Side-chain swaps in a nanobody against the chloroplast ATP synthase epsilon chain

The surface covered by this nanobody (VHH) was a mostly helical patch on the chloroplastic ATP synthase epsilon chain from Streptophyta. Glutamates were plentiful there, interspersed with lysine, arginine and uncharged side chains.

Target sequence: MSFQVRIIAPNGIIWDSEAEEIILSTNTGKIGVLTNHTSLLTGLDIGTIRIRALNNQWNTLALMSGFAVIKDNVATIIVSEAENGANIKSEEAQTQLEEAKSYFNTAKGTKNEVEANLAVKRAETRLKASQNL

Starting nanobody sequence: QVQLVESGGGLVQAGGSLRLSCAASGRTDSIYYMAWFRQAPGKEREFVAAVAKGGNTYYADSVKGRFTISRDNAKNTVFLQMNSLKPEDTAVYYCAAQRTINNPENPSNYDYWGQGTQVTVSS

Nothing was measured in a laboratory: the structures and the effect of every swap were computed. Residues are numbered sequentially along each chain, without an antibody numbering scheme.

In the starting model, CDR1 and CDR2 gathered around target Glu99, while CDR3 reached target Glu81, Glu83, Gln96, Tyr103, Glu115, Arg122 and Arg126. From the binder's framework, Asp61 formed a salt bridge with target Lys89. Each variant carried one swap in the binder and was compared with the reference, meaning the best design up to that point.

1. The swap p.Tyr58Val, in CDR2, was computed to be strongly unfavorable. The tyrosine had rested against target Glu92 and Gln96 and hydrogen-bonded to Glu99. With valine, the nanobody could not be placed reliably on the target. A short, branched side chain has neither the reach nor the hydroxyl of tyrosine, and either loss may have mattered.

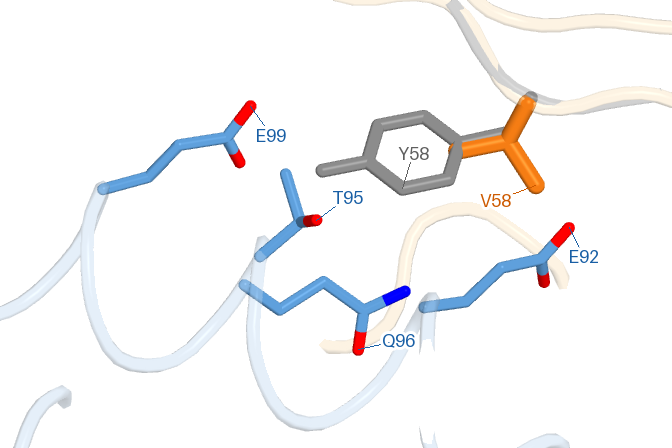
The swap p.Tyr58Val, laid onto the earlier pose, with the old side chain gray, the new one orange and target Glu92, Thr95, Gln96 and Glu99 blue. Dashes in these pictures mark polar contacts in a single prediction; the text goes by what most predictions agree on, which may be fewer bonds.

2. With p.Tyr58Phe, the modelled interface deteriorated sharply. Phenylalanine keeps the ring and lacks only the hydroxyl, yet no dependable pose emerged. Such a minimal swap tests a single chemical group, and this one suggested that the hydrogen bond to target Glu99 was central to the tyrosine's role.

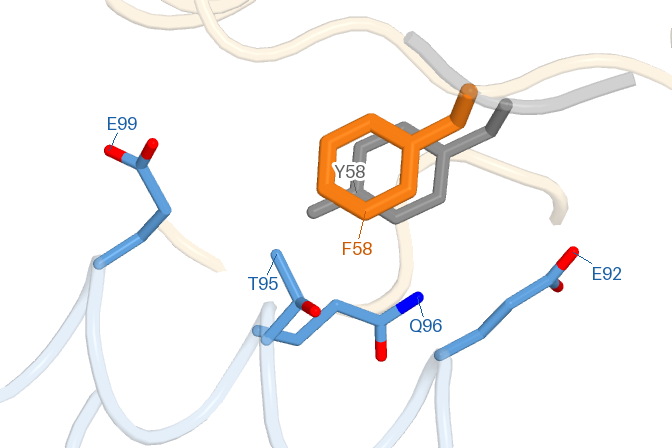
The swap p.Tyr58Phe beside target Glu92, Thr95, Gln96 and Glu99.

3. In CDR1, p.Tyr32Arg had a strongly negative predicted effect. The tyrosine had leaned on target Glu99, so a positive charge might seem a natural fit, but the variant's position on the target was left uncertain. No new contacts were available to explain the result. A nearby glutamate was evidently not enough to make arginine welcome.

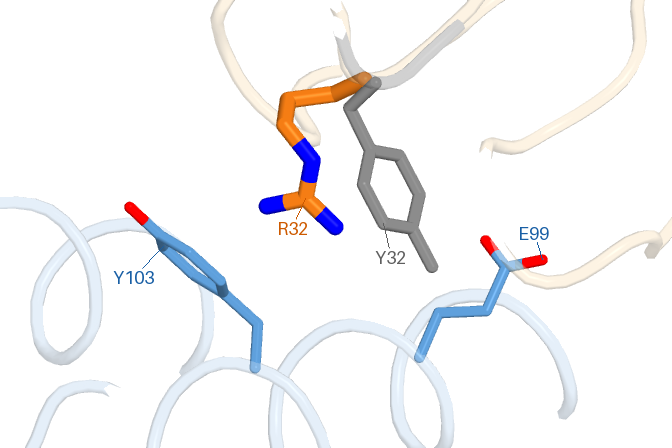
The swap p.Tyr32Arg, superimposed on the earlier pose, with target Glu99 and Tyr103.

4. The CDR2 swap p.Asn56His was computed to be highly unfavorable. Asparagine had fitted against target Thr95 and Glu99, hydrogen-bonding to the latter, whereas the histidine variant had no trustworthy binding geometry. Histidine can also donate a hydrogen bond, but its larger, rigid ring may have been unable to do so in the same space.

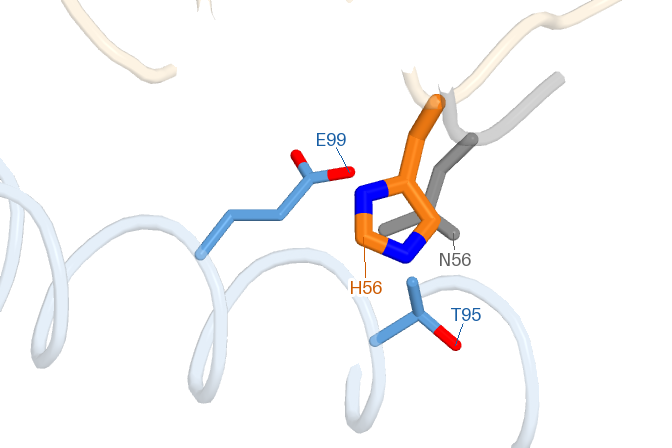
The swap p.Asn56His near target Thr95 and Glu99.

5. After p.Thr100Tyr, in CDR3, the modelled interface deteriorated greatly. The compact threonine had sat against target Glu115. The aromatic replacement may have been too bulky, although without a credible pose this remained a guess. The starting design was still the reference.

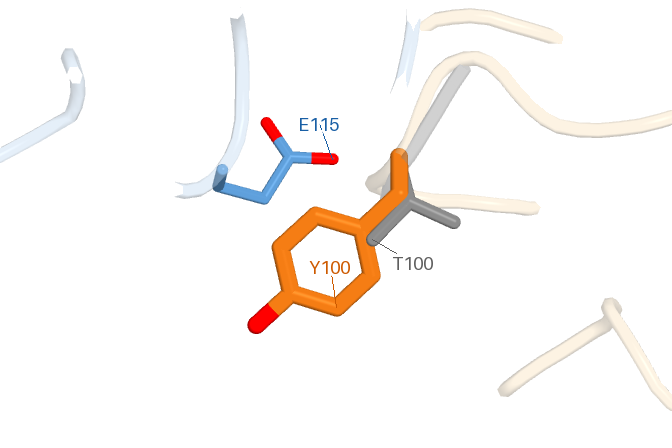
The swap p.Thr100Tyr next to target Glu115.

6. For p.Glu105Arg, in CDR3, the predicted effect was positive. The binder's glutamate had put a negative charge close to target Glu92, and arginine made a salt bridge with that residue instead. It also lay against target Lys89, despite their like charges, while binder Ile101 gained contact with target Ala100. Turning repulsion into attraction probably outweighed the cost of approaching the lysine. This variant became the reference.

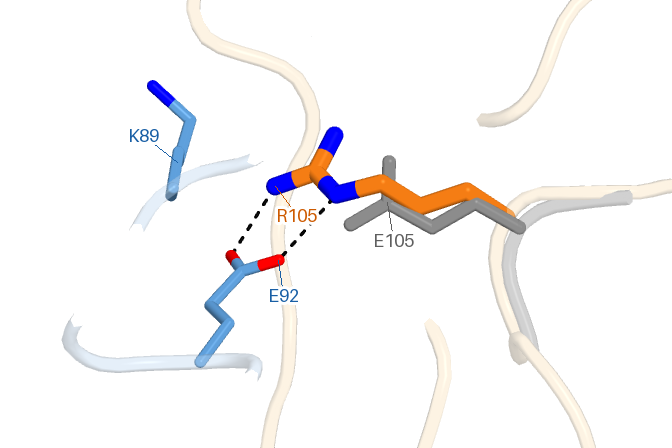
The swap p.Glu105Arg with target Lys89 and Glu92.

7. Further along CDR3, p.Asn109Tyr was computed to be favorable. Asparagine had only grazed target Glu81, whereas tyrosine pressed against it and formed a hydrogen bond. The longer side chain apparently spanned a gap. Meanwhile, the backbone hydrogen bond of binder Ile101 moved from target Arg122 to Gln96, and packing was lost between binder Tyr58 and target Gln96 and between binder Asn102 and target Arg122. The reference now carried Arg105 and Tyr109.

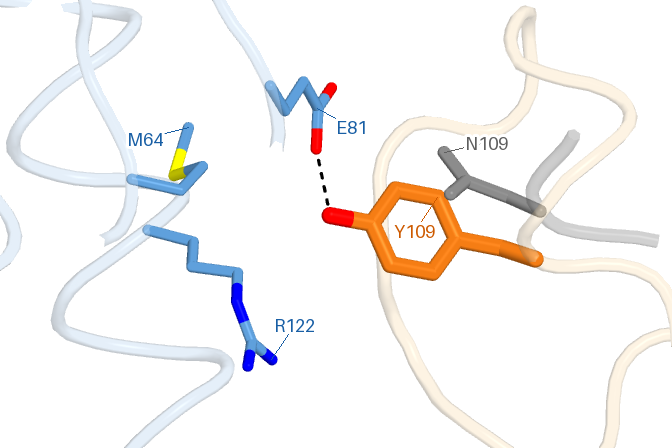
The swap p.Asn109Tyr among target Met64, Glu81 and Arg122.

8. The predicted effect of p.Asn102Trp, in CDR3, was strongly negative. Asparagine had hydrogen-bonded to target Arg122. Tryptophan gave up that bond, spread over target Met64, Glu81 and Arg122, and made a backbone hydrogen bond to Gln96. Binder Tyr58 regained contact with target Gln96, but binder Ile101 lost its bond there, and binder Tyr33 and Thr100 lost their packing against target Glu99 and Glu115, respectively. The large ring seemed to win its contacts by disturbing the surrounding fit.

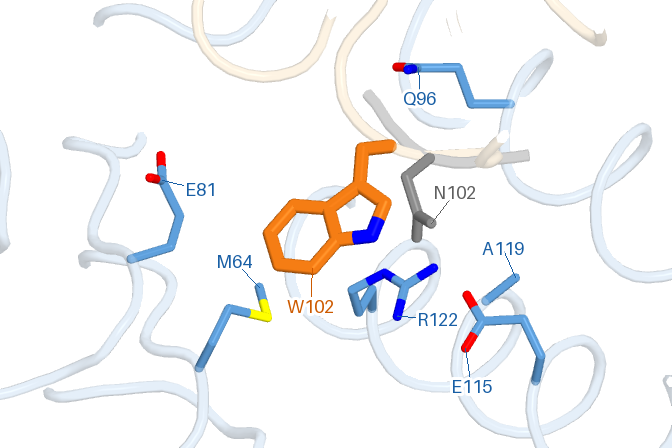
The swap p.Asn102Trp with target Met64, Glu81, Gln96, Glu115, Ala119 and Arg122.

9. The modelled interface deteriorated severely with p.Asn103Asp, also in CDR3. Asparagine had hydrogen-bonded to target Glu83 and lain against Arg126. Aspartate added a salt bridge to that arginine, but replaced the bond to Glu83 with a close approach of negative charges. At target Gln96, binder Tyr58 gained contact and binder Ile101 lost its backbone bond. The salt bridge probably could not repay the lost donor and the new repulsion.

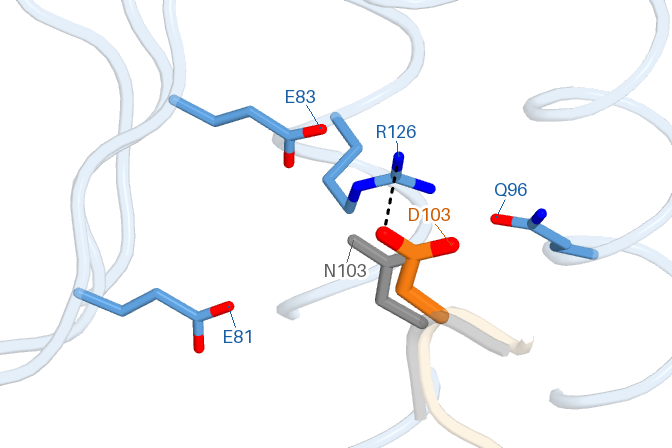
The swap p.Asn103Asp beside target Glu81, Glu83, Gln96 and Arg126.

10. In CDR1, p.Tyr33Asn was computed to be very unfavorable. Tyrosine had hydrogen-bonded to target Gln96 and Glu99 and rested on the latter, while asparagine, presumably too short, made no lasting contact. Binder Ile101 also came away from target Glu99 and Ala100, and its backbone bond returned from Gln96 to Arg122. A new hydrogen bond between binder Thr100 and target Glu115 did not compensate.

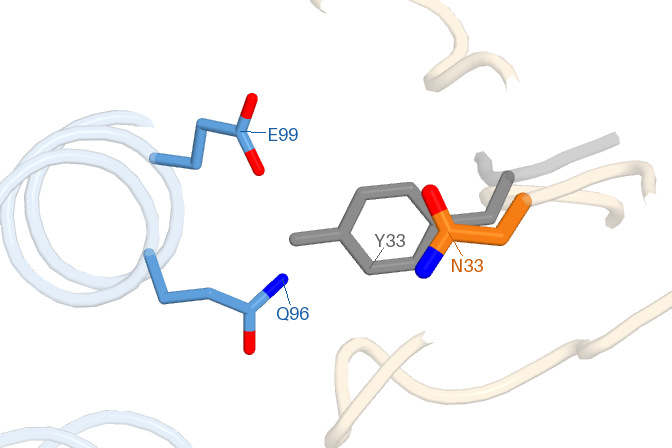
The swap p.Tyr33Asn near target Gln96 and Glu99.

11. With p.Tyr32Thr, in CDR1, the modelled interface improved. Where tyrosine had touched target Glu99, threonine settled against target Tyr103. Elsewhere, binder Lys64 came close to target Lys89, a like-charge pairing unlikely to help. The smaller residue may have fitted the helix better, though the contacts did not clearly explain the gain. Thr32 joined Arg105 and Tyr109 in the reference.

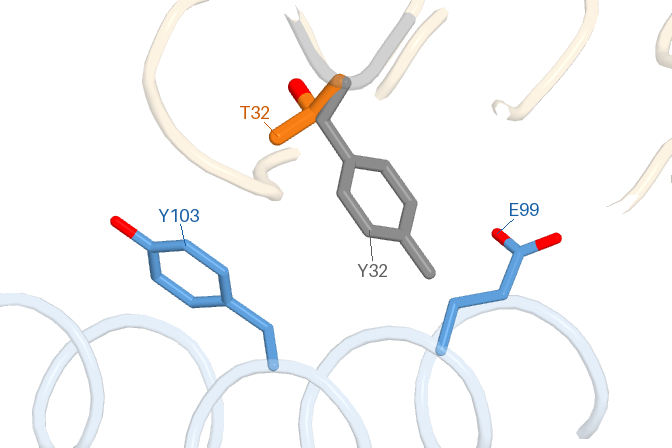
The swap p.Tyr32Thr with target Glu99 and Tyr103.

12. The CDR3 swap p.Asn103Gln had a negative predicted effect. Glutamine stayed against target Arg126 but lost the hydrogen bond to Glu83, and binder Tyr33 and Ile101 lost theirs to target Gln96. Together with the aspartate variant, this suggested that the position needed a hydrogen-bond donor held at just the length of asparagine.

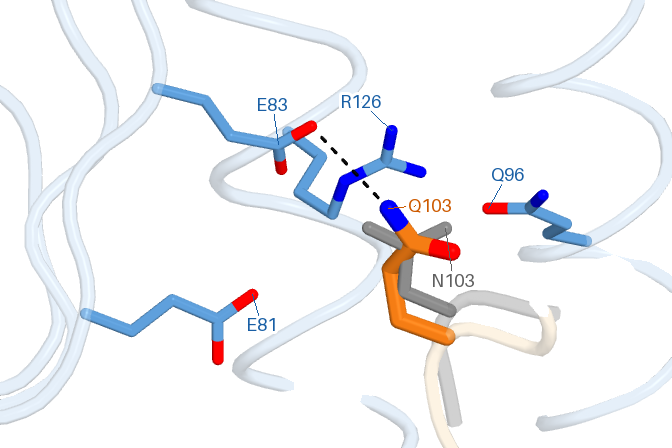
The swap p.Asn103Gln among target Glu81, Glu83, Gln96 and Arg126.

13. The swap p.Ala52Lys, in CDR2, was computed to be unfavorable. Alanine had scarcely reached target Glu99, and lysine lay against it without forming a salt bridge. Binder Asn102 gained a hydrogen bond to target Glu115, but binder Tyr58 and Thr32 lost their packing against target Glu99 and Tyr103, respectively. The lysine may have crowded a glutamate already well supplied with partners.

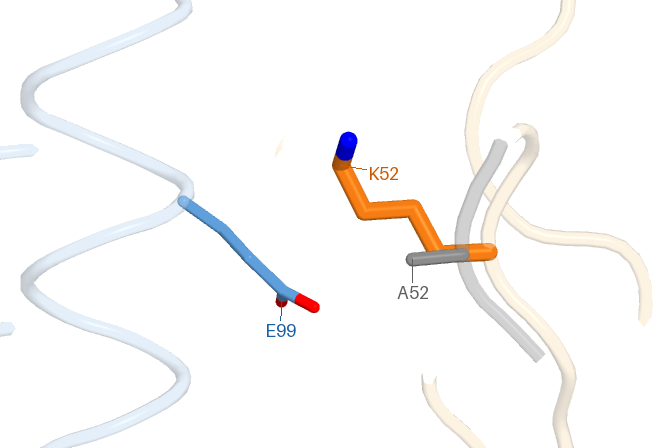
The swap p.Ala52Lys next to target Glu99.

14. Following p.Arg105Phe, in CDR3, the modelled interface deteriorated steeply. Phenylalanine removed the like-charge pairing with target Lys89, but also the salt bridge to Glu92, and it only brushed Glu92 and Gln96. Binder Tyr33 lost its bond to target Gln96, and binder Asn56 and Tyr58 their packing against target Glu99, although binder Thr100 reached target Tyr103. A nonpolar ring appeared poorly suited to this charged spot.

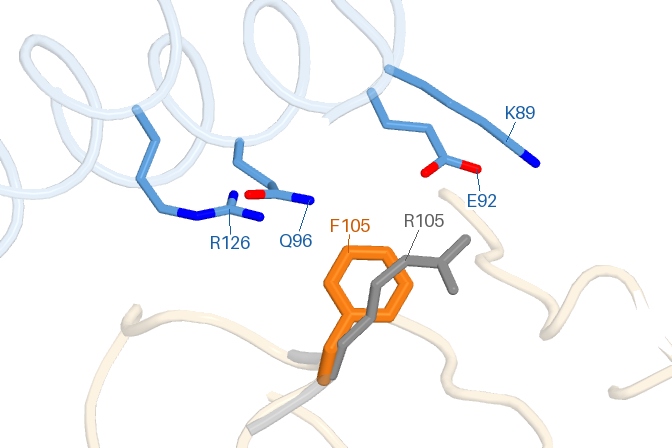
The swap p.Arg105Phe with target Lys89, Glu92, Gln96 and Arg126.

15. The predicted effect was negative for p.Tyr33Leu, in CDR1. Leucine could not reproduce the tyrosine's hydrogen bonds to target Gln96 and Glu99, and it found no stable contact. This apparently outweighed a new salt bridge between binder Arg99 and target Glu115, and the separation of binder Lys64 from target Lys89. Neither a small polar side chain nor a hydrophobic one had matched tyrosine.

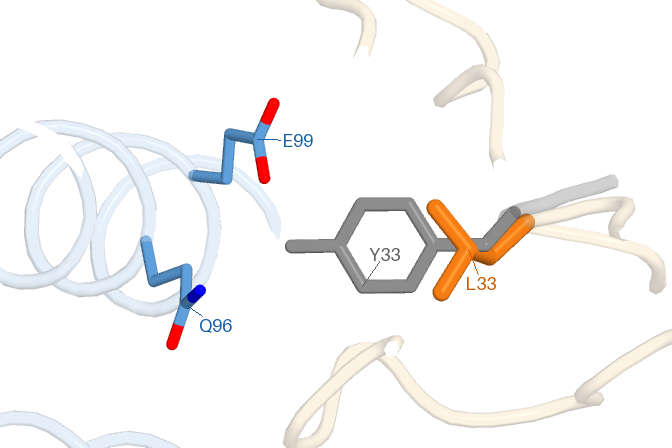
The swap p.Tyr33Leu beside target Gln96 and Glu99.

16. In CDR3, p.Arg105Thr was computed to be unfavorable. Threonine made no persistent contact in place of the salt bridge to target Glu92. Binder Tyr33 and Ile101 also lost their hydrogen bonds to target Gln96, and binder Asn56 its packing against target Glu99. The arginine may therefore have helped hold other residues in place along the helix.

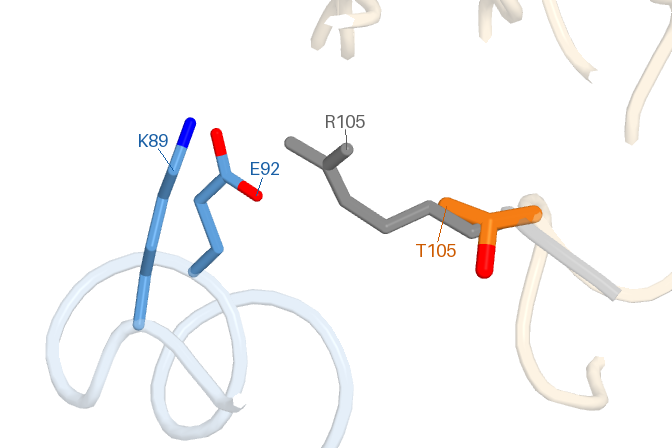
The swap p.Arg105Thr near target Lys89 and Glu92.

17. For p.Arg105Trp, the predicted effect was large and negative. Tryptophan could not supply the salt bridge to target Glu92, and the variant had no convincing placement. Every uncharged replacement tried had fallen short of arginine, the aromatic ones most of all, which suggested that rigid bulk added to the cost of losing the charge.

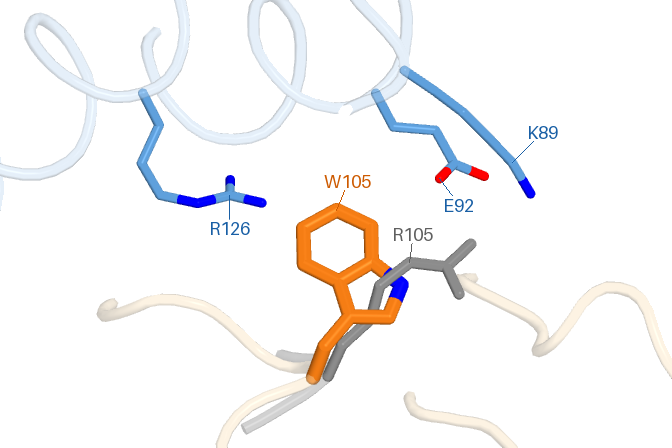
The swap p.Arg105Trp with target Lys89, Glu92 and Arg126.

The best design overall was variant 11, which combined p.Tyr32Thr, p.Glu105Arg and p.Asn109Tyr. Its interface was predicted with confidence and was computed to be far more favorable than that of the starting nanobody.

Final nanobody sequence: QVQLVESGGGLVQAGGSLRLSCAASGRTDSITYMAWFRQAPGKEREFVAAVAKGGNTYYADSVKGRFTISRDNAKNTVFLQMNSLKPEDTAVYYCAAQRTINNPRNPSYYDYWGQGTQVTVSS

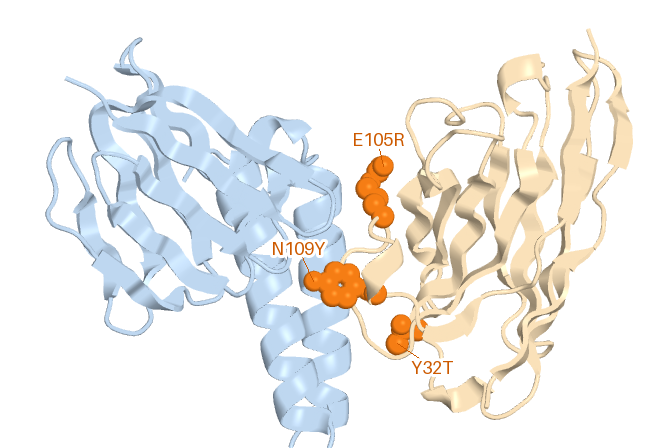
The whole final complex, with the target pale blue, the binder pale orange and the side chains that differ from the start as orange spheres.

Against this target, the predictions favored a binder that met the glutamates with hydrogen-bond donors of suitable length. Binder Tyr33, Asn56 and Tyr58 converged on target Glu99, and every swap tried at those positions was unfavorable. In CDR3, the preferred residues were arginine at 105 facing target Glu92, tyrosine at 109 reaching target Glu81, and asparagines at 102 and 103 bonding to target Arg122 and Glu83, respectively. Compact threonines suited binder positions 32 and 100. Binder Asp61, Ile101, Pro104 and Asn106 also made contacts, but were never varied.

The predictions argued against acidic side chains at binder positions 103 and 105, aromatic bulk at 56, 100, 102 and 105, and long basic side chains at 32 and 52. Adding charge or contact area was not enough in itself: the favored designs complemented the neighboring target residues while keeping the hydrogen bonds around target Glu99 intact.